# A nanobody against holo-[acyl-carrier-protein] synthase, one replacement at a time

The starting design is a 118-residue nanobody that sits across helices and loops of holo-[acyl-carrier-protein] synthase from an unclassified Pseudoclavibacter. All structures and outcomes here come from computation, and none has been measured in an experiment.

Target sequence: MIAGIGLDTVNLDRFAEHLQRTPKLRERLFSPLELRGADESRGTDKLRVADGQDGDRDQETTDAGTVEQHPKHMTRALRPEQLAARFAAKEALIKALGGGVRGFRFADISVVNDAHGAPRFELTGAIASHVQSRGLHLHVSLTHDAPVAQAFVVAETLD

Starting binder sequence: EVQLVESGGGLVQPGGSLTLSCAASGFDFEDYDMAWYRQAPGKKRELVAGIILSIFTKYMDSVKGRFTISRDNAKNSVYLQMNSLRAEDTAVYYCAAGEDGYFDFDYWGQGTLVTVSS

The predicted pose of the binder on its target:
Amino acid sequence: MIAGIGLDTVNLDRFAEHLQRTPKLRERLFSPLELRGADESRGTDKLRVADGQDGDRDQETTDAGTVEQHPKHMTRALRPEQLAARFAAKEALIKALGGGVRGFRFADISVVNDAHGAPRFELTGAIASHVQSRGLHLHVSLTHDAPVAQAFVVAETLD
Amino acid sequence: EVQLVESGGGLVQPGGSLTLSCAASGFDFEDYDMAWYRQAPGKKRELVAGIILSIFTKYMDSVKGRFTISRDNAKNSVYLQMNSLRAEDTAVYYCAAGEDGYFDFDYWGQGTLVTVSS
Repeated sequence: MIAGIGLDTVNLDRFAEHLQRTPKLRERLFSPLELRGADESRGTDKLRVADGQDGDRDQETTDAGTVEQHPKHMTRALRPEQLAARFAAKEALIKALGGGVRGFRFADISVVNDAHGAPRFELTGAIASHVQSRGLHLHVSLTHDAPVAQAFVVAETLD
Repeated sequence: EVQLVESGGGLVQPGGSLTLSCAASGFDFEDYDMAWYRQAPGKKRELVAGIILSIFTKYMDSVKGRFTISRDNAKNSVYLQMNSLRAEDTAVYYCAAGEDGYFDFDYWGQGTLVTVSS
């Protein structure tokens, strides 16, 4: 049963300007996981045959990200449109929950990609407790196409 | 010794305007989020407007387009410009400050009364 839905739109240029002007905003709005995950989210540098051989999935997960990539990709900053879409997702989540959750931090909401590249939430703190106490399952979709980023969230119960 | 002191309340006719001010002291003002809440007699205190750090603002739906929150970090002050006032805006208005919780504020002023009446 659908318990709530949320939609949010973020202006890309205005959001990028806010991030430049306010040094603390990045860490206030995004988790360390999101900031580090963005540095690793593009397999582009990994596609440079650093893995020499394909088909060895079990070994790839143990060493693929470090031995081939080494350090340079740990430092790549998240692009403004990627951050804007993630922020739109957090606002859409708050709307889908009906506005009853307080005392959480935006950094308690992480937007990450699963193994298939689909976005999902990872929650901690007060907002995680709220979602769990209501038995909610969350779905999120993101897009960006200048001049905006958008996100749509569905919260549902499965019982 | 954190202090938040509101001023600018008063009696105003419907359709009129007021500017509320909140002077803050006892903390590093520019690192705090600020908000205005209001409480009418017999009702719960409700958020009117908030400003996260210096640039992200949020308003309750019934005041969007009529009220504007702003802050002046050099003066350690936050303001609420209220235009097109209505009788239902009558309330005690409170200034609030907090560090990082989404609309979870640690410090509160004593309030200033706004009365909108003919």

Numbering runs sequentially along each chain and follows no antibody scheme.

All three binding loops take part. In CDR1, D31 and D33 form salt bridges with target K24 and R28, respectively. In CDR2, L53 lies against target T22, K24, L25 and R28, while I55 meets target H18 and F56 meets target F87.

In CDR3, E99 makes a backbone hydrogen bond to target R28, and D100 pairs with that same arginine while resting on target R105. Binder Y102 lies against target I94, F104 and F106, and its backbone hydrogen-bonds to the backbones of target G103 and F104. Binder D104 also touches target G103.

## The nonpolar surfaces facing CDR3 and CDR2

The replacement Y102E is flagged as probably binding far more loosely than the starting design. The variant cannot be placed reliably on the target, so there are no new contacts to interpret. A likely cause is that glutamate brings a charge, and no ring, to the nonpolar side chains of target I94, F104 and F106. Tyrosine stays.

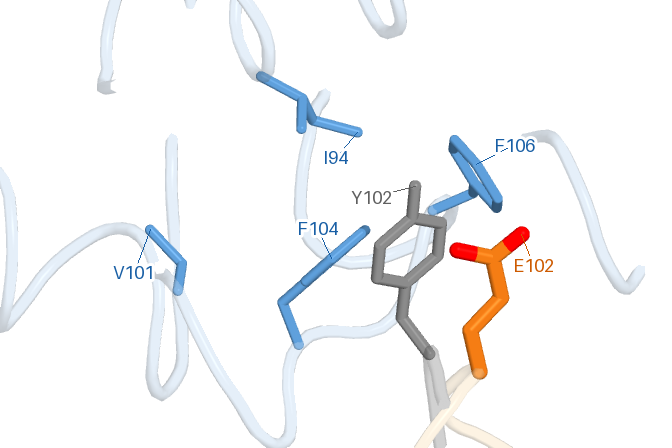
Binder Y102E beside target I94, V101, F104 and F106, with the old side chain in gray, the new one in orange and target residues in blue. Each close-up shows one of several predicted models, with close polar atoms joined by dashes; the text follows the consensus of the predictions, so the two can differ.

If I55W is made, the binder is predicted to bind the target better. Isoleucine touches only target H18, whereas tryptophan spreads across target V10, R14, F15, H18, L25 and F87. Neighboring binder S54 also gains hydrogen bonds to target H18 and T22. The broad indole ring appears to cover a largely nonpolar surface that isoleucine cannot span. This variant becomes the best design so far.

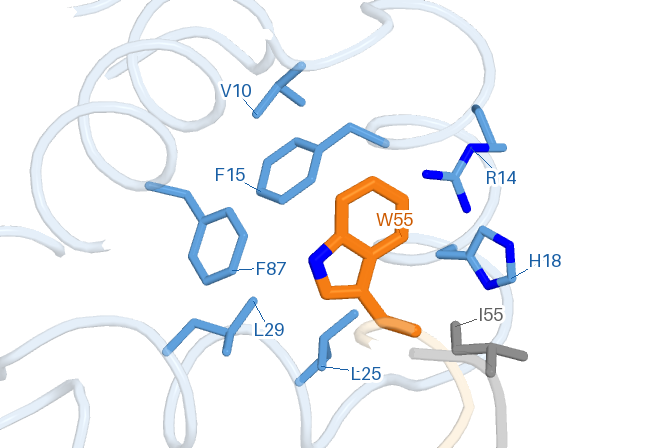
Binder I55W among target V10, R14, F15, H18, L25, L29 and F87.

## CDR1 charges and CDR2 packing

With D33M, the binder is expected to hold the target far less firmly than the best design so far. Methionine is uncharged and cannot reproduce the salt bridge to target R28, and no trustworthy bound arrangement emerges. This suggests that the charge pair helps locate the binder. D33 is kept.

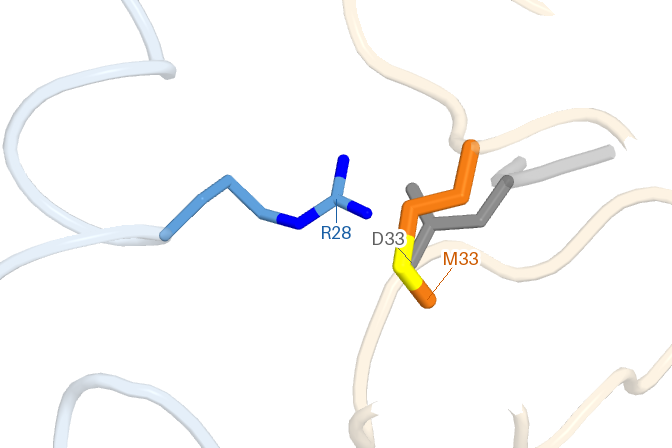
Binder D33M with target R28.

Computed binding for I52V is essentially unaltered. Isoleucine rests on target F106, while the smaller valine only grazes target R28 and F106. A salt bridge between binder D100 and target R105, present in the best design so far, also disappears. Neither change seems to cost much here, and the replacement is not carried forward.

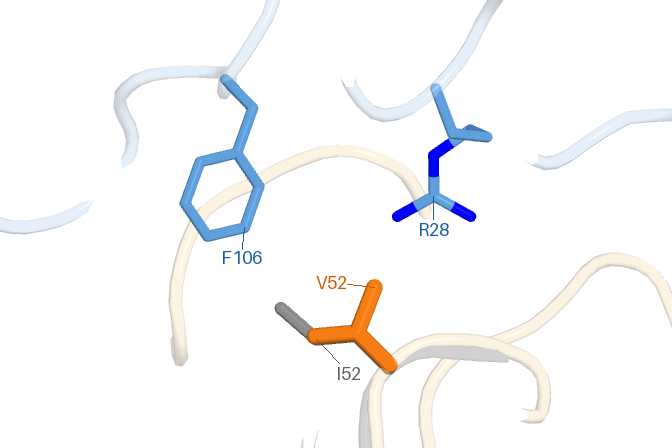
Binder I52V near target R28 and F106.

The predicted binding outlook for F56L is positive. Phenylalanine contacts target F87, E91 and F106, whereas leucine just brushes the first two. The new contacts appear nearby: binder L53 reaches target L29 and F106, and binder K58 forms a salt bridge with target E91. Meanwhile, binder I52 leaves target F106, and binder S54 loses its hydrogen bonds to target H18 and T22.

The smaller side chain may let its neighbors settle more favorably, which shows why it pays to look beyond the replaced residue. The best design so far now carries I55W+F56L.

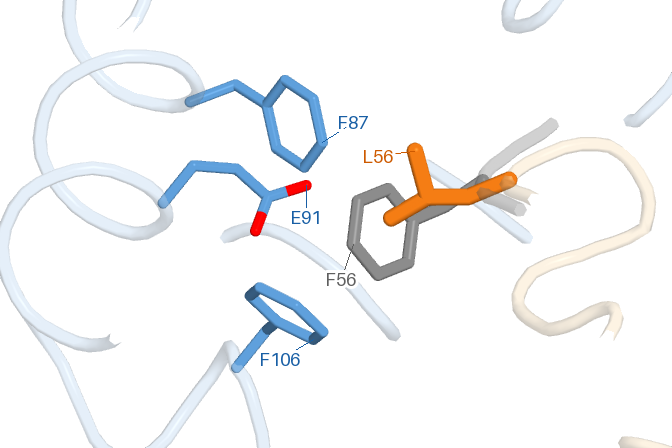
Binder F56L beside target F87, E91 and F106.

Against this target, the D31Y variant is modelled as a worse binder than the best design so far. Tyrosine lies against target T22 and K24 but gives up the salt bridge to that lysine. Binder L53 gains target F87, yet binder K58 parts from target E91, and binder F103 from target R102. The added surface contact apparently does not repay these losses, and D31 stays.

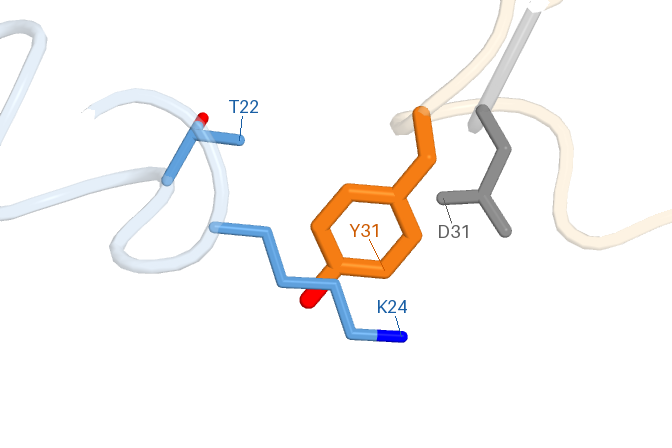
Binder D31Y with target T22 and K24.

## The target's H18 patch and G103 loop

W55I is flagged as probably much looser in binding than the best design so far. It restores the starting isoleucine, this time beside binder L56. In this background tryptophan contacts target F15, H18 and F87, while isoleucine reaches target H18 and L25 and misses both phenylalanines.

Binder S54 regains its hydrogen bond to target T22, but binder L53 loses target L29 and F106, and binder F103 loses target R102. The packing gained with F56L may therefore depend on the tryptophan, which is retained.

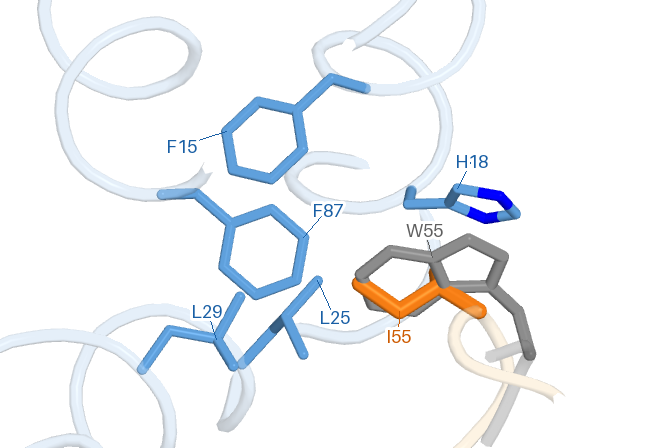
Binder W55I among target F15, H18, L25, L29 and F87.

If Y102R is made, the binder is expected to bind far worse. As with glutamate, the model finds no dependable way to seat it. Since charges of either sign give this result, the likelier problem is exchanging an aromatic ring for a charged group against target I94, F104 and F106. The variant is dropped.

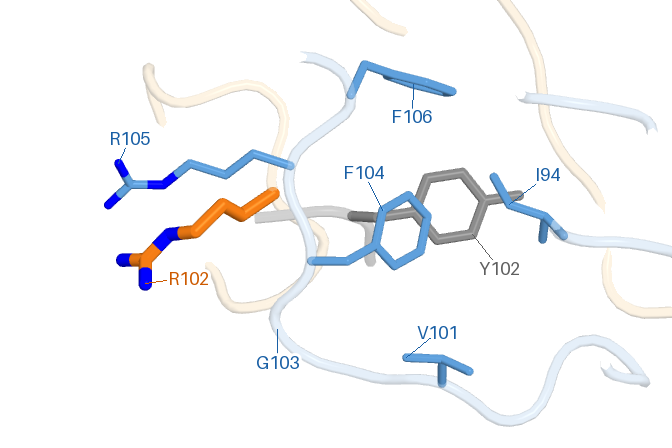
Binder Y102R with target I94, V101, G103, F104, R105 and F106.

With D104L, the modelled binder holds the target less firmly. Leucine touches target G103 just as aspartate does, so its nonpolar side chain finds no new partner. Elsewhere, binder L53 gains target F87 and binder G101 gains a backbone hydrogen bond to target R28, while binder K58 loses its salt bridge to target E91. These mixed changes do not clearly explain the decline. D104 remains.

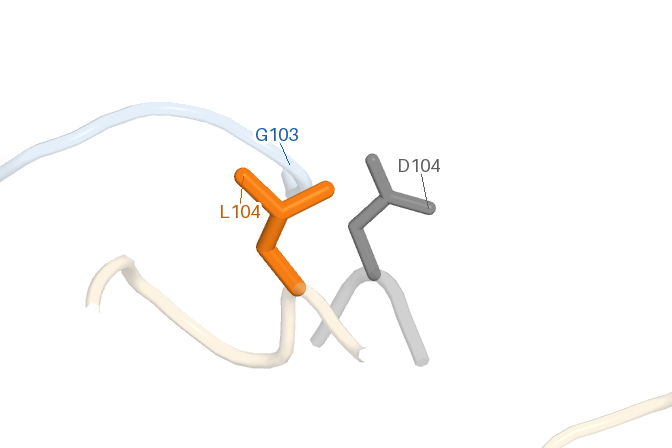
Binder D104L next to target G103.

For W55L, the computation gives much weaker binding. Like isoleucine, leucine meets target H18 and L25 but misses target F15 and F87. Again binder L53 loses target L29 and F106, and binder F103 loses target R102. Nonpolar character alone seems insufficient without the reach of the indole, so W55 stays.

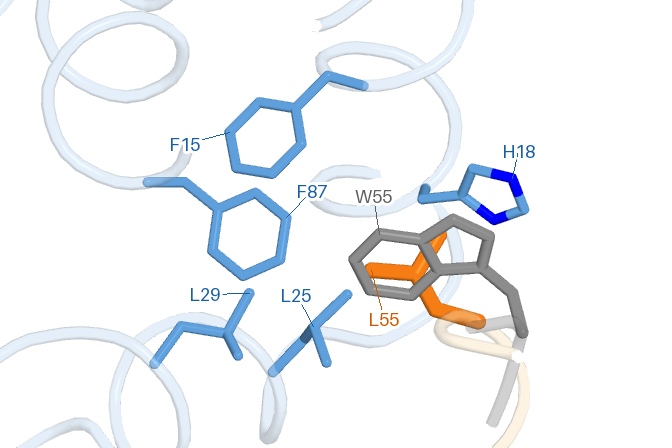
Binder W55L among target F15, H18, L25, L29 and F87.

The predicted binding outlook for Y102L is strongly negative. Leucine preserves the backbone hydrogen bonds to target G103 and F104 and still touches target F104 and F106, but it no longer reaches target I94. Because the backbone pairing survives, the loss probably lies with the side chain. Tyrosine is kept.

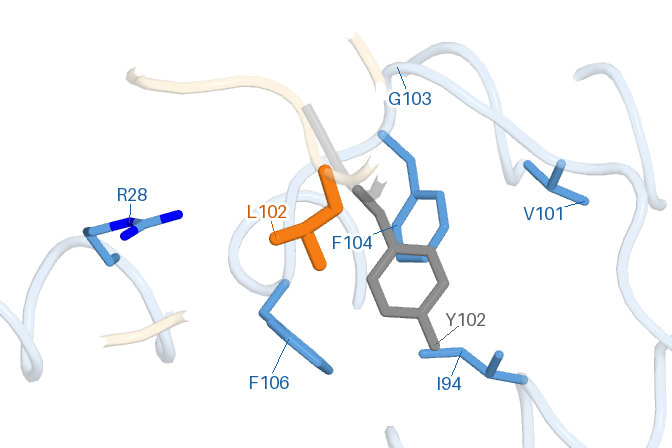
Binder Y102L with target R28, I94, V101, G103, F104 and F106.

## Around the target's arginines and I94

The D100Y variant is predicted to be a far worse binder of the target than the best design so far. Aspartate forms salt bridges with target R28 and R105, whereas tyrosine merely leans on the latter. A neutral ring seems a poor substitute for a negative charge between positive side chains, and the variant is set aside.

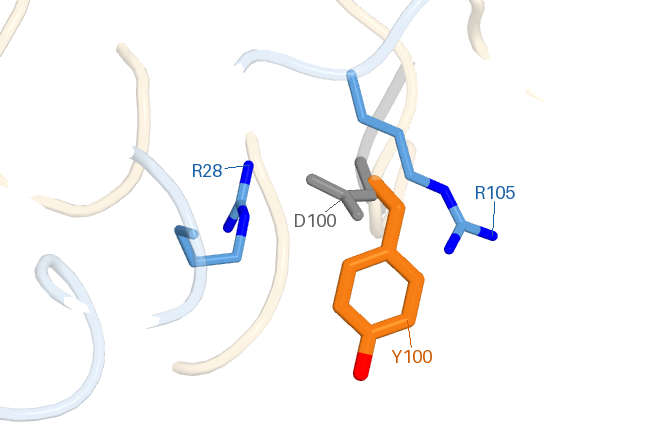
Binder D100Y with target R28 and R105.

Y102W is flagged as probably binding far more loosely. Tryptophan keeps the backbone pairing and the contacts with target F104 and F106, yet like leucine it misses target I94. Binder F103 also loses target R102. A larger aromatic is apparently no substitute for tyrosine's particular shape, so Y102 stays.

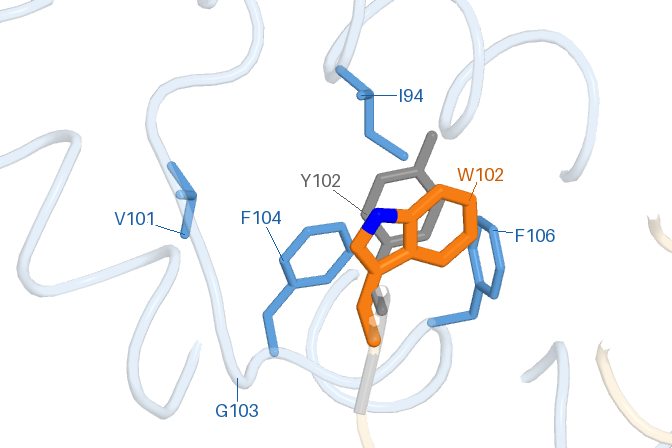
Binder Y102W beside target I94, V101, G103, F104 and F106.

If D100W is made, predicted binding is worse. Tryptophan lies across target E27, R28 and R105 but forms no salt bridge, and binder L53 trades target R28 for target F87. The wider contact may explain why the penalty is milder than with tyrosine, although both results point to a need for the negative charge. D100 is retained.

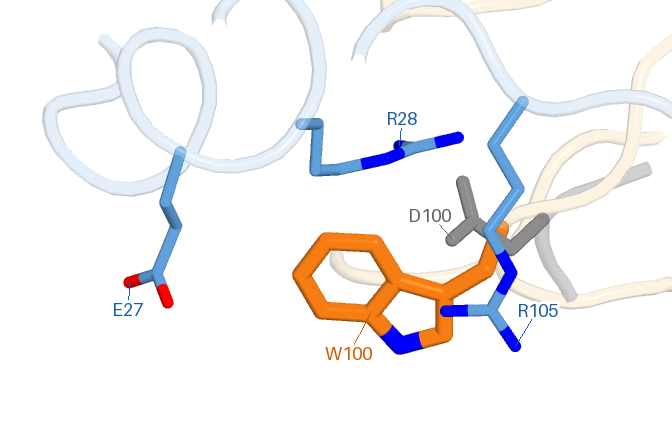
Binder D100W with target E27, R28 and R105.

With D33E, the binder is expected to hold the target less firmly. Glutamate keeps the salt bridge to target R28, so the contacts alone do not explain the result. Its extra methylene may make the pairing less comfortable. Taken with the larger loss for methionine, this suggests that both charge and length matter, and aspartate stays.

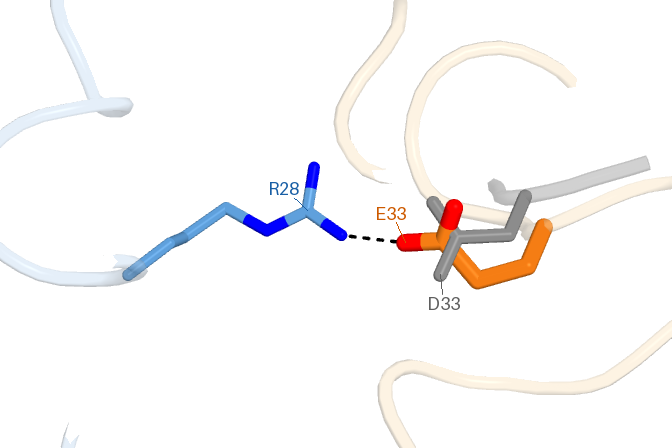
Binder D33E with target R28.

Computed binding for Y102D is far weaker. As with the other charged replacements here, no credible bound structure is found. Aspartate is short and strongly hydrated, so it is presumably ill suited to covering target I94, F104 and F106 as tyrosine does. It is not adopted.

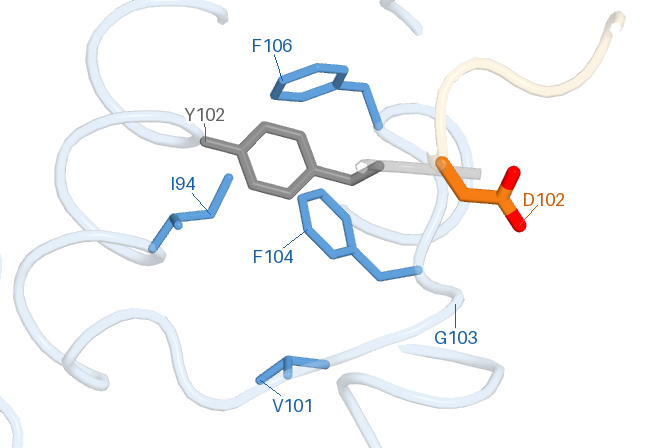
Binder Y102D beside target I94, V101, G103, F104 and F106.

## Glycine in the CDR2 and CDR3 loops

The modelled binding outlook for W55G is strongly negative. Removing the side chain erases its packing against target F15, H18 and F87, leaving a backbone hydrogen bond to the histidine, and the binder shifts on the target. Binder L53 exchanges target L29 and F106 for target T22 and K24, and binder L56 meets target H18. Even binder Y102 loses its backbone bond to target G103. The tryptophan, which is kept, seems to help position the whole interface.

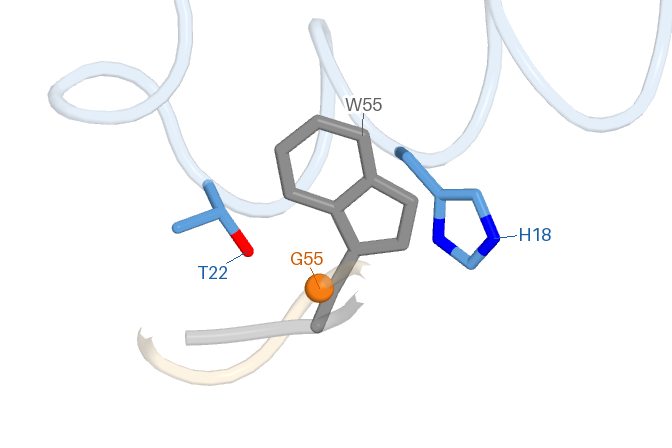
Binder W55G near target H18 and T22, with the old binder laid onto the new pose.

Toward the target, the G98V variant is predicted to be a better binder than the best design so far. Neither glycine nor valine makes a lasting contact with the target, so direct contacts cannot account for the gain. Valine allows fewer backbone conformations and might steady CDR3, though that is only an inference. The replacement is carried forward.

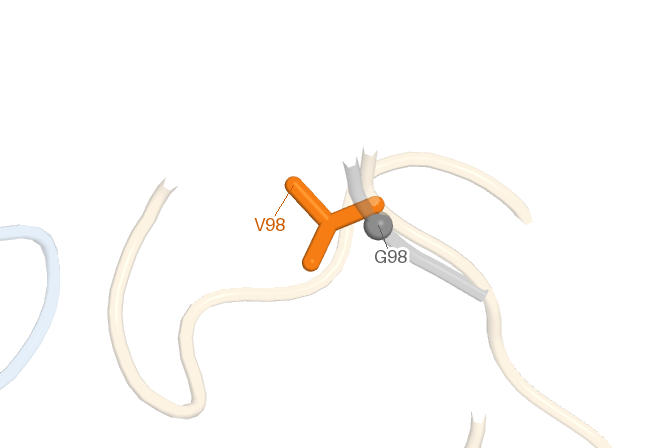
Binder G98V, with no target residue close enough to be drawn.

## The interface as a whole

The best design overall carries I55W+F56L+G98V and is predicted to bind far better than the starting design, with a confidently modelled interface.

Final binder sequence: EVQLVESGGGLVQPGGSLTLSCAASGFDFEDYDMAWYRQAPGKKRELVAGIILSWLTKYMDSVKGRFTISRDNAKNSVYLQMNSLRAEDTAVYYCAAVEDGYFDFDYWGQGTLVTVSS

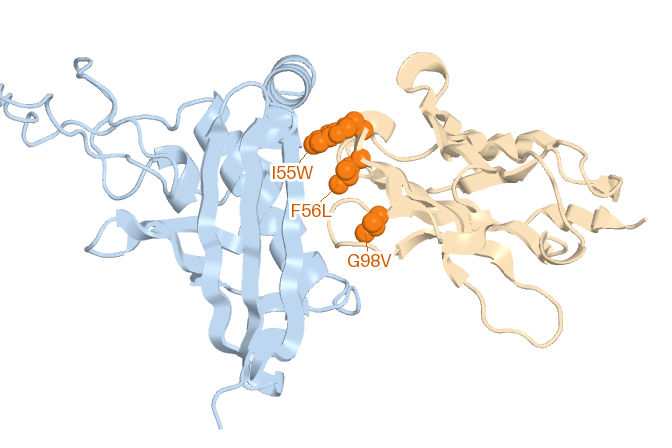
The whole final complex, with the target in pale blue, the binder in pale orange and the side chains that differ from the start as orange spheres.

The predictions favor a binder built around two particular aromatic residues. Tryptophan at position 55 covers target F15, H18, L25 and F87, and in the final design it also hydrogen-bonds to that histidine. Tyrosine at position 102 fits against target I94, F104 and F106 while its backbone pairs with the target loop.

They also favor aspartates opposite the target's positive residues: D31 for target K24, D33 for target R28, and D100 for target R28 and R105. Leucine is preferred to phenylalanine at binder position 56, where it accompanies broader packing by binder L53 and a salt bridge from binder K58 to target E91. Valine is preferred to glycine at binder position 98, despite having no steady contact with the target.

The binder changes to avoid, on these predictions, are smaller side chains at 55, charged or differently shaped ones at 102, uncharged replacements for the aspartates at 31, 33, 100 and 104, and even a longer acid at 33.